# Tuning a minibinder against a Gordonia AFG1/ZapE family ATPase

The target is an AFG1/ZapE family ATPase from Gordonia, possibly just one domain of it. The site combines an exposed β-strand, neighbouring hydrophobic residues, an arginine-rich helix and a pair of aspartates.

Target sequence: MPPSGRVSETTQTVGLTVRGRRFEVHSERDGCLQASFAHLCDAPVSTIEYLTWARMYPRWTITDVPTFDVADEEAQQRFINLVDILVDEDIAVTFTSPHSLPDFCAAATASRPDAFRMTSRLRLIRSTP

Starting binder: PYPPIELDPAEILKMTEEDIEEYKEALLEEYGGGFSEEEMEIFLEEFDEFFGKRIRRRRARAQ

This is the structural model for those sequences.
Amino acid sequence: MPPSGRVSETTQTVGLTVRGRRFEVHSERDGCLQASFAHLCDAPVSTIEYLTWARMYPRWTITDVPTFDVADEEAQQRFINLVDILVDEDIAVTFTSPHSLPDFCAAATASRPDAFRMTSRLRLIRSTP
Amino acid sequence: PYPPIELDPAEILKMTEEDIEEYKEALLEEYGGGFSEEEMEIFLEEFDEFFGKRIRRRRARAQ
């Protein structure tokens, strides 16, 4: 029986290996990388991993994105680096968050002014009608 | 519930220069009232870089 994608199984995790280091994400099915902010930014993930995955998965879904005031400085910096790479590599990315984009951007800039450039990139990735 | 943030490269590549200018004005109307002078400069730099890079890639493929 093939493993089926039942709705309740969206909590499953998958291990990815890059250069001998193991990382967890939600899913890598059908060219889509599905991971939480915690998977990508609360773990010791580097730009090497982000670039590797950007070249393997043309679509990403990133879930549970918090405001910066509840993320530590290293997680904040990782997210800034991640957004750079996703935009530069033309990744089709979907973010989900309990926070609106304006609230996220305001909190990020208040936490660190150097985040404004990243927030500008987030504002640009919205599609137009 | 909040709408997801999406990047759609195919839609961006279809935009004319007029579409891009309209989008710039729409973003400035939505967000620009709170920007300092430095923030406005950064935002406009990022805007021009984002669309300029993609237009150059489109034209390079057409050659």

The binder has 63 residues, and every residue numbered higher below is the target's. Its short strand pairs with target Val93 and Phe95, while its long third helix runs from target Phe116 past Leu124 to Asp90.

All structures and outcomes here are computed, reflecting a model's assessment of each interface rather than any measurement. Each step modifies the reference, meaning the best design so far, and only predicted gains carry forward.

## The strand and the long helix

Step 1 puts glycine in place of Glu6, phenylalanine in place of Leu7 and proline in place of Tyr23. Glu6 and Tyr23 hydrogen-bond to the backbone of target Arg126, and Leu7 pairs with Val93 and Ile125. Predicted binding is essentially unchanged, so the reference stays. Gly6 and Pro23 make no lasting contact, and Phe7 only grazes Leu124 and Arg126. The contacts don't explain why this costs so little.

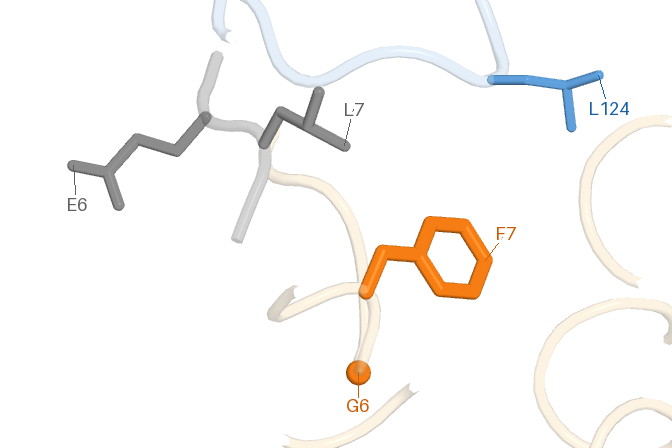
Phenylalanine for Leu7 and glycine for Glu6 near target Leu124, with the old binder overlaid on the new pose (old side chains gray, new orange, target blue). In every panel, a dashed line is a polar contact in that particular model; the text counts only contacts that most of the models share.

Step 2 tries phenylalanine in place of Tyr2, which hydrogen-bonds to target Pro98, and aspartate in place of Phe50, which rests on Val87 and Leu124. The predicted loss is large, and the model cannot place the binder reliably. A charge on that hydrophobic patch is a plausible cause, though the missing hydroxyl may contribute.

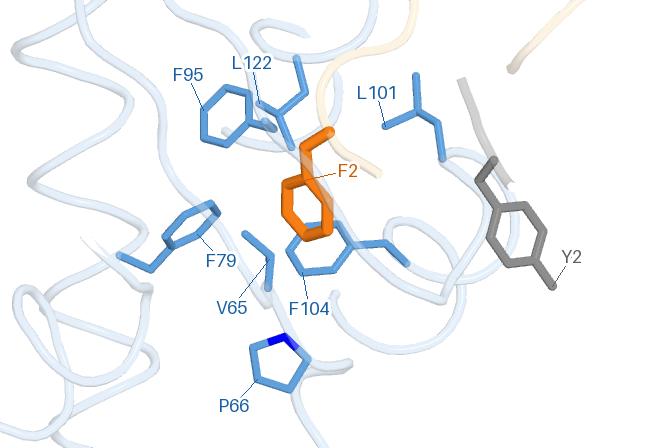
Phenylalanine for Tyr2, overlaid on the reference pose near target Val65, Phe95 and Leu101.

Step 3 has tyrosine in place of Phe43, which lies against target Phe116, Ser120 and Arg123, and methionine in place of Arg54, which bonds to Val87's backbone and Asp90. This variant is far less likely to bind, by the model, and its position is uncertain. Burying a hydroxyl or removing a salt bridge could each be responsible.

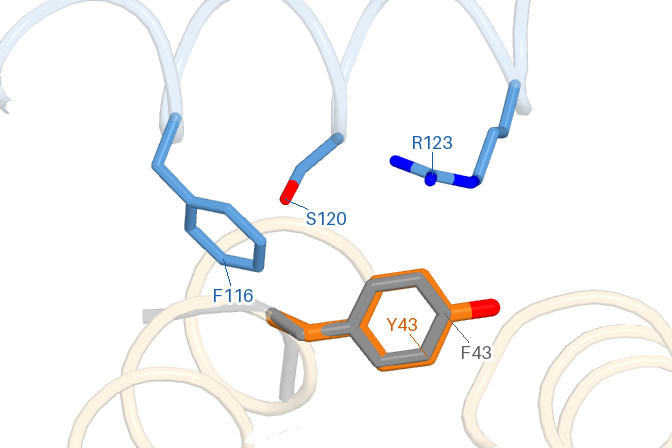
Tyrosine for Phe43 beside target Phe116, Ser120 and Arg123.

Step 4 combines asparagine in place of Pro4, glutamate in place of Leu7, phenylalanine in place of Glu39 and histidine in place of Arg54. Their target partners include Thr94, Ile125, Phe116 and Asp90, respectively. A much weaker binder is expected, and no dependable complex emerges. Glutamate facing hydrophobic Ile125 is one suspect among several.

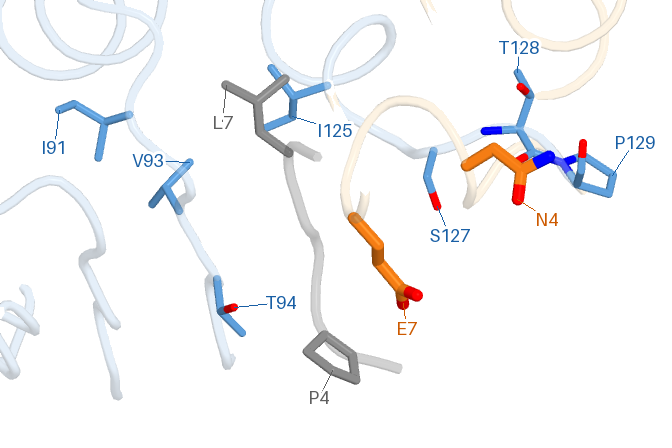
Glutamate for Leu7 and asparagine for Pro4, overlaid on the reference pose near target Val93, Thr94 and Ile125.

Step 5 puts tryptophan in place of both Phe35, which touches target Phe116 and Arg123, and Arg54, the partner of Asp90. The result is a predicted loss, without a trustworthy placement. The bulky rings may fit poorly, and tryptophan cannot supply arginine's charge.

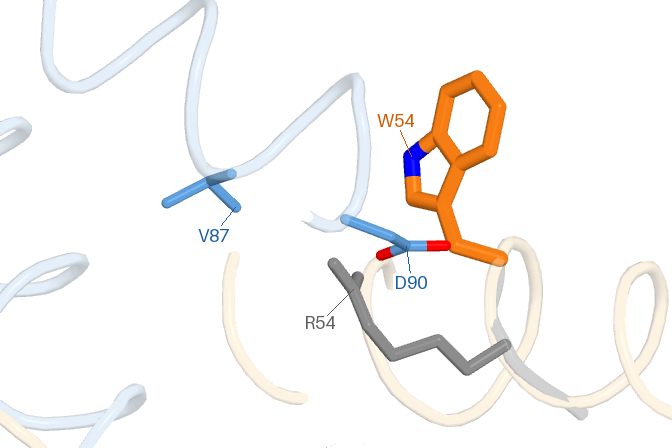
Tryptophan for Arg54, overlaid on the reference pose by target Val87 and Asp90.

Step 6 uses arginine in place of Glu39 and Lys53, tyrosine in place of Phe50 and lysine in place of Arg57. Glu39 touches target Phe116, Phe50 covers Val87 and Leu124, and both basic residues pair with Asp88. The model finds binding much less likely and settles on no clear arrangement. Arg39 might be repelled by the arginine-rich helix, or Tyr50's hydroxyl might lack a partner.

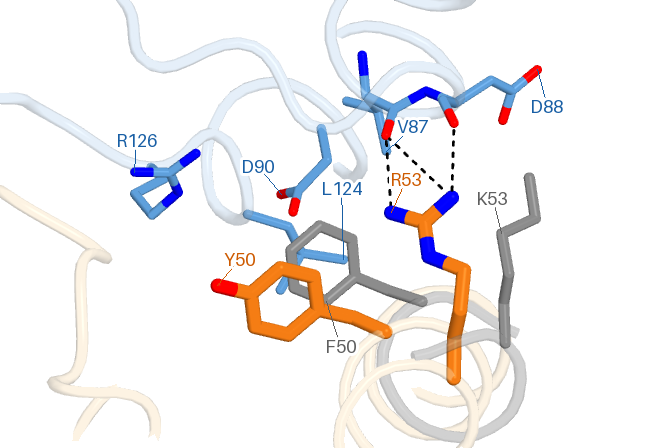
Tyrosine for Phe50 and arginine for Lys53 near target Val87, Asp88 and Leu124.

Step 7 is a single substitution, isoleucine in place of Glu46, which forms salt bridges with target Arg117 and Arg121. A large predicted loss follows, leaving the binder's position unresolved. The carboxylate is probably needed to balance those arginines.

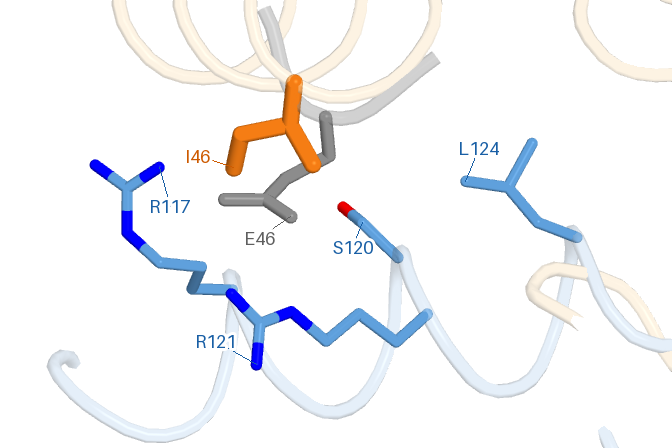
Isoleucine for Glu46, overlaid on the reference pose by target Arg117, Ser120 and Arg121.

Step 8 brings lysine in place of Glu6, leucine in place of Glu39, and glutamine in place of Phe51 and Arg57. In that order, the originals touch target Thr94, meet Phe116, brush Leu124 and pair with Asp90. The variant is expected to be a far weaker binder. With no reliable structure, the removed Arg57 salt bridge is only one candidate explanation.

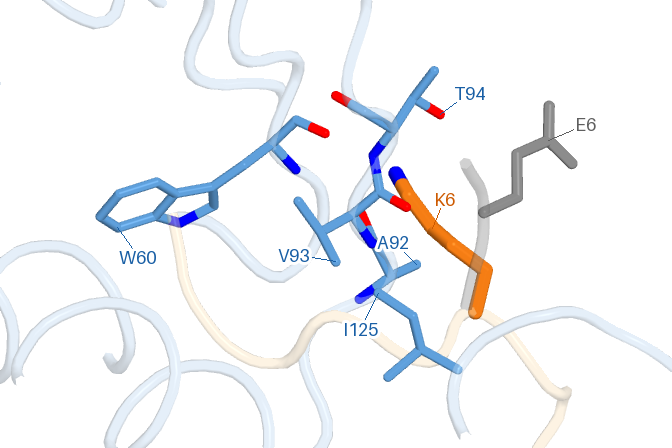
Lysine for Glu6, overlaid on the reference pose near target Ala92, Val93 and Thr94.

Step 9 sets isoleucine in place of Leu7, glutamate in place of Leu27, tyrosine in place of Phe35 and asparagine in place of Lys53. These contact target Ile125, Leu124 (lightly), Phe116 and Asp88, respectively. Binding is less likely, by the model, and the docking is ambiguous. Added polarity near hydrophobic residues, or the missing charge at 53, may matter.

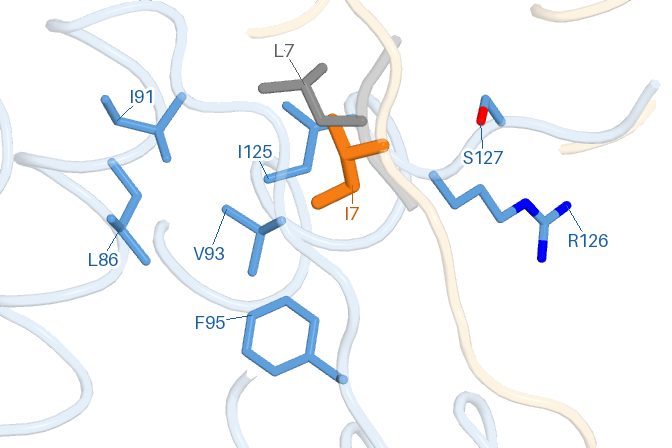
Isoleucine for Leu7 among target Val93, Phe95 and Ile125.

## Along the paired strands

Step 10 takes arginine in place of Glu6, valine in place of Pro9 and alanine in place of Glu39. Glu6 lies on target Thr94, Pro9 on Asp90 and Ala92, and Glu39 on Phe116. This gives a large predicted loss and no convincing complex. Proline's rigidity may help where the binder's strand gives way to helix, but nothing isolates it.

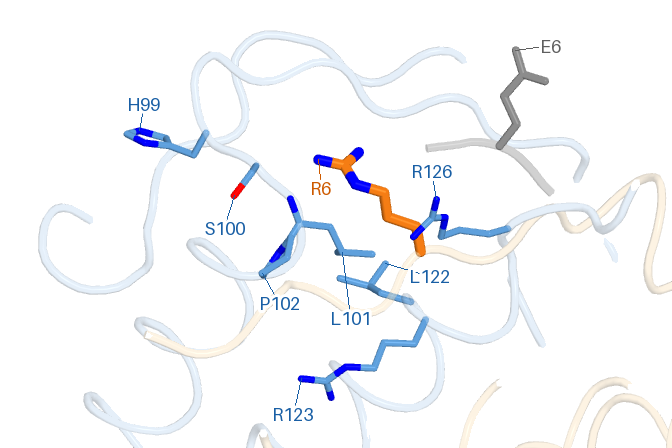
Arginine for Glu6, overlaid on the reference pose near target Leu101, Arg123 and Arg126.

Step 11 tests only valine in place of Glu6, which touches target Thr94 and pairs with Arg126's backbone. It is expected to be a stronger binder and becomes the reference. Val6 pairs with and rests against Ser127. Binder Leu7 loses its backbone bond to Ile125 but reaches Phe95, and Ile12 now meets Ile125. Valine's β-branched side chain favors extended backbones, which probably steadies the strand.

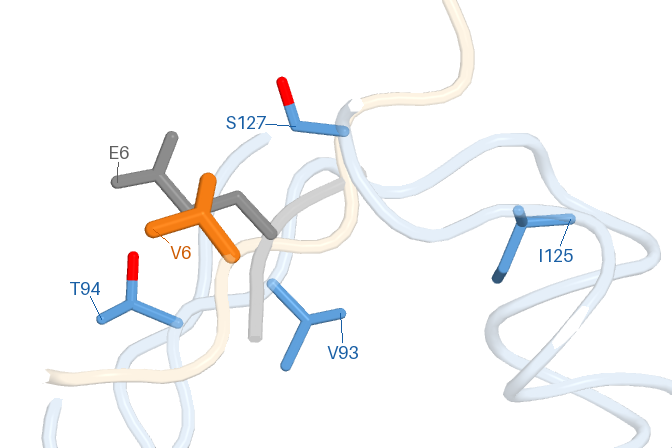
Valine for Glu6 with target Thr94, Ile125 and Ser127.

Step 12 puts phenylalanine in place of Pro4, now against target Thr96, and tyrosine in place of Leu7, against Val93, Phe95, Ile125 and Arg126. The pair yields a predicted gain and is kept. Phe4 nestles among Val65, Phe95, Leu101 and Phe104 and makes a backbone hydrogen bond with Phe95, while Tyr7 retains Val93 and Ile125. Filling that hydrophobic patch and supplying the amide hydrogen proline lacks may both help, though Tyr7's share is unknown.

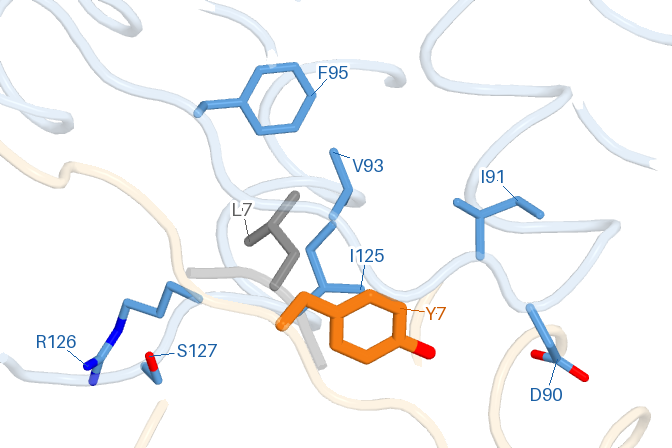
Tyrosine for Leu7 beside target Val93, Phe95 and Ile125.

Step 13 has valine in place of Pro3, methionine in place of Tyr7 and lysine in place of Phe47. Pro3 skims target Phe95 and Thr96, Tyr7 contacts Val93 and Ile125, and Phe47 sits on Leu124. By the model, binding becomes far less likely. Met7 keeps its backbone bond but stops packing against Val93, and binder Phe4 loses Phe104. Lys47 still touches Leu124, where its charge is probably unwelcome.

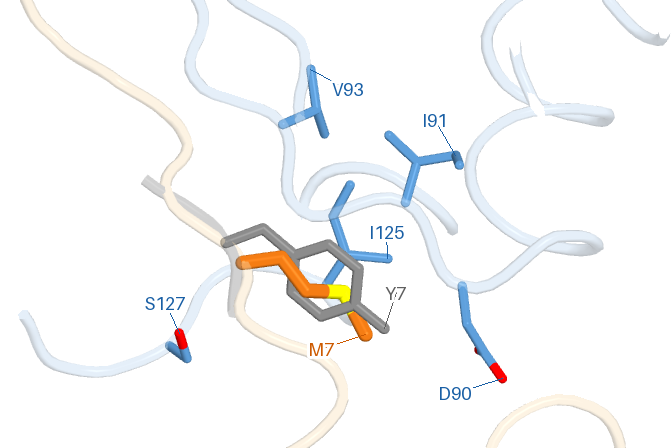
Methionine for Tyr7 near target Val93 and Ile125.

## Around target Arg123 and Leu124

Step 14 introduces valine in place of Ile5, arginine in place of Tyr23 and glutamine in place of Glu39. Ile5 contacts target Phe95, Leu101, Leu122 and Ile125, Tyr23 now bonds to Leu124's backbone, and Glu39 touches Phe116. A stronger binder is expected, so all three carry forward. Val5 adds Arg126, Gln39 keeps Phe116, and Arg23 hydrogen-bonds to the backbones of Arg123, Leu124 and Arg126. Arg23 may cap the end of the target helix, offsetting salt bridges lost by binder Glu30 and Arg57, but its effect is not isolated.

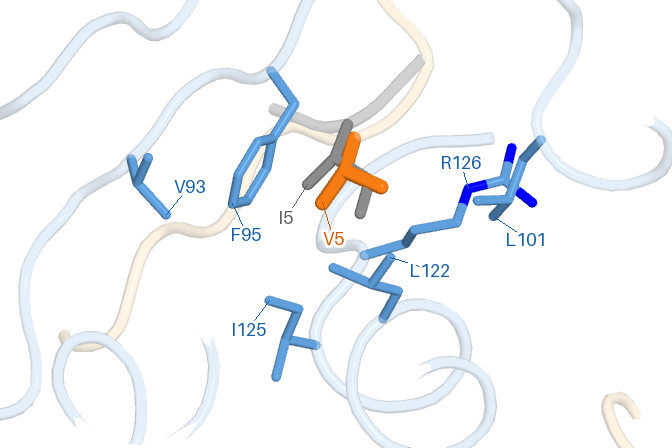
Valine for Ile5 among target Phe95, Leu101, Leu122 and Ile125.

Step 15 tries serine in place of Pro9, which lies along target Asp90 to Ala92, and lysine in place of Tyr31, which leans on Arg123 and hydrogen-bonds to Arg126. The predicted loss is large. Ser9 scarcely reaches Asp90, and Lys31 brings a positive charge beside Arg123. Lost packing and repulsion are both likely contributors.

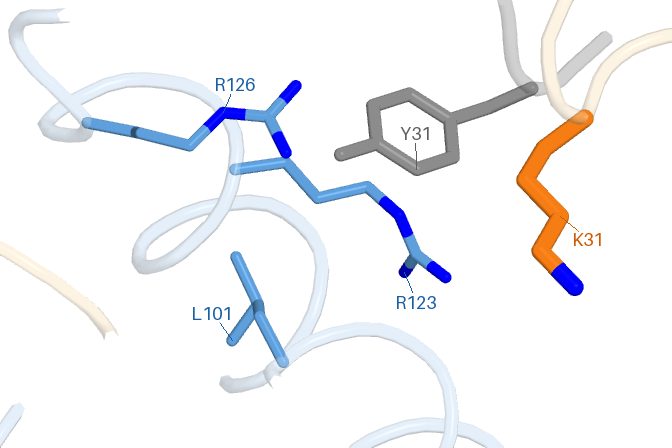
Lysine for Tyr31 with target Leu101, Arg123 and Arg126.

Step 16 combines arginine in place of Glu22, proline in place of Gly33, methionine in place of Phe47 and leucine in place of Arg58. Only Phe47 steadily touches the target, at Leu124. The variant is more likely to bind, by the model, and becomes the reference. Met47 keeps Leu124, Leu58 meets Asp90, and binder Arg54 and Arg61 gain salt bridges to Asp88 and Asp90, respectively. The long helix may sit better, although Arg22 and Pro33 could also act indirectly.

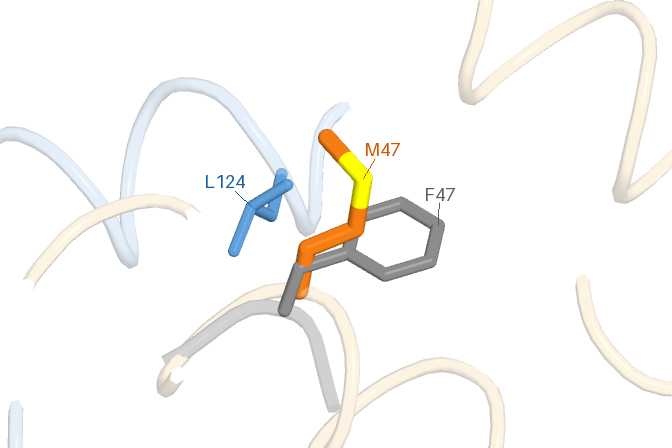
Methionine for Phe47 against target Leu124.

Step 17 puts lysine in place of Phe50, which now covers target Leu124 and Ile125. A weaker binder is expected. Lys50 touches Leu124 and hydrogen-bonds to its backbone but gives up Ile125, suggesting that a polar bond cannot repay the ring's hydrophobic packing.

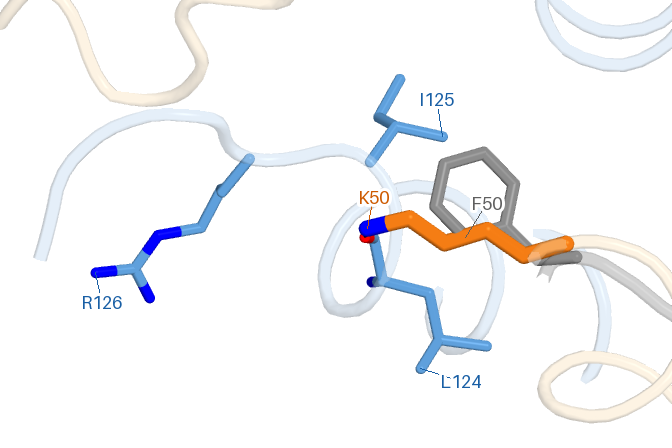
Lysine for Phe50 near target Leu124, Ile125 and Arg126.

## The whole interface

The best design comes from step 16 and is expected to be a far stronger binder than the start. It carries Phe4, Val5, Val6, Tyr7, Arg22, Arg23, Pro33, Gln39, Met47 and Leu58.

Final binder: PYPFVVYDPAEILKMTEEDIERRKEALLEEYGPGFSEEQMEIFLEEMDEFFGKRIRRLRARAQ

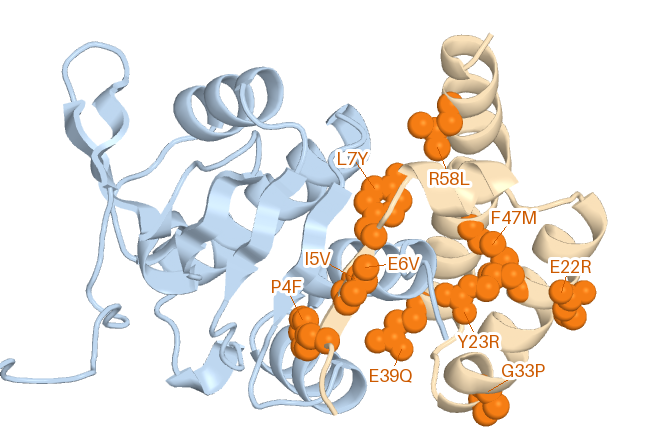
The final complex, with the target pale blue, the binder pale orange and side chains that differ from the start as orange spheres.

The predictions favor a hydrophobic binder strand paired with target Val93, Phe95 and Ser127: aromatics at 4 and 7, and β-branched residues at 5 and 6. Of these, only Val6 is supported by a single substitution.

Against the target helix, they favor glutamate at binder position 46 for Arg117 and Arg121, and nonpolar side chains at 47 and 50 for Leu124. Combined substitutions lend more tentative support to Pro9, Arg23, Tyr31, phenylalanines at 35 and 43, and Arg54 facing the target's aspartates. They argue against removing the charge at 46 or 54, placing lysine beside target Arg123, and putting charged side chains against Leu124 and Ile125.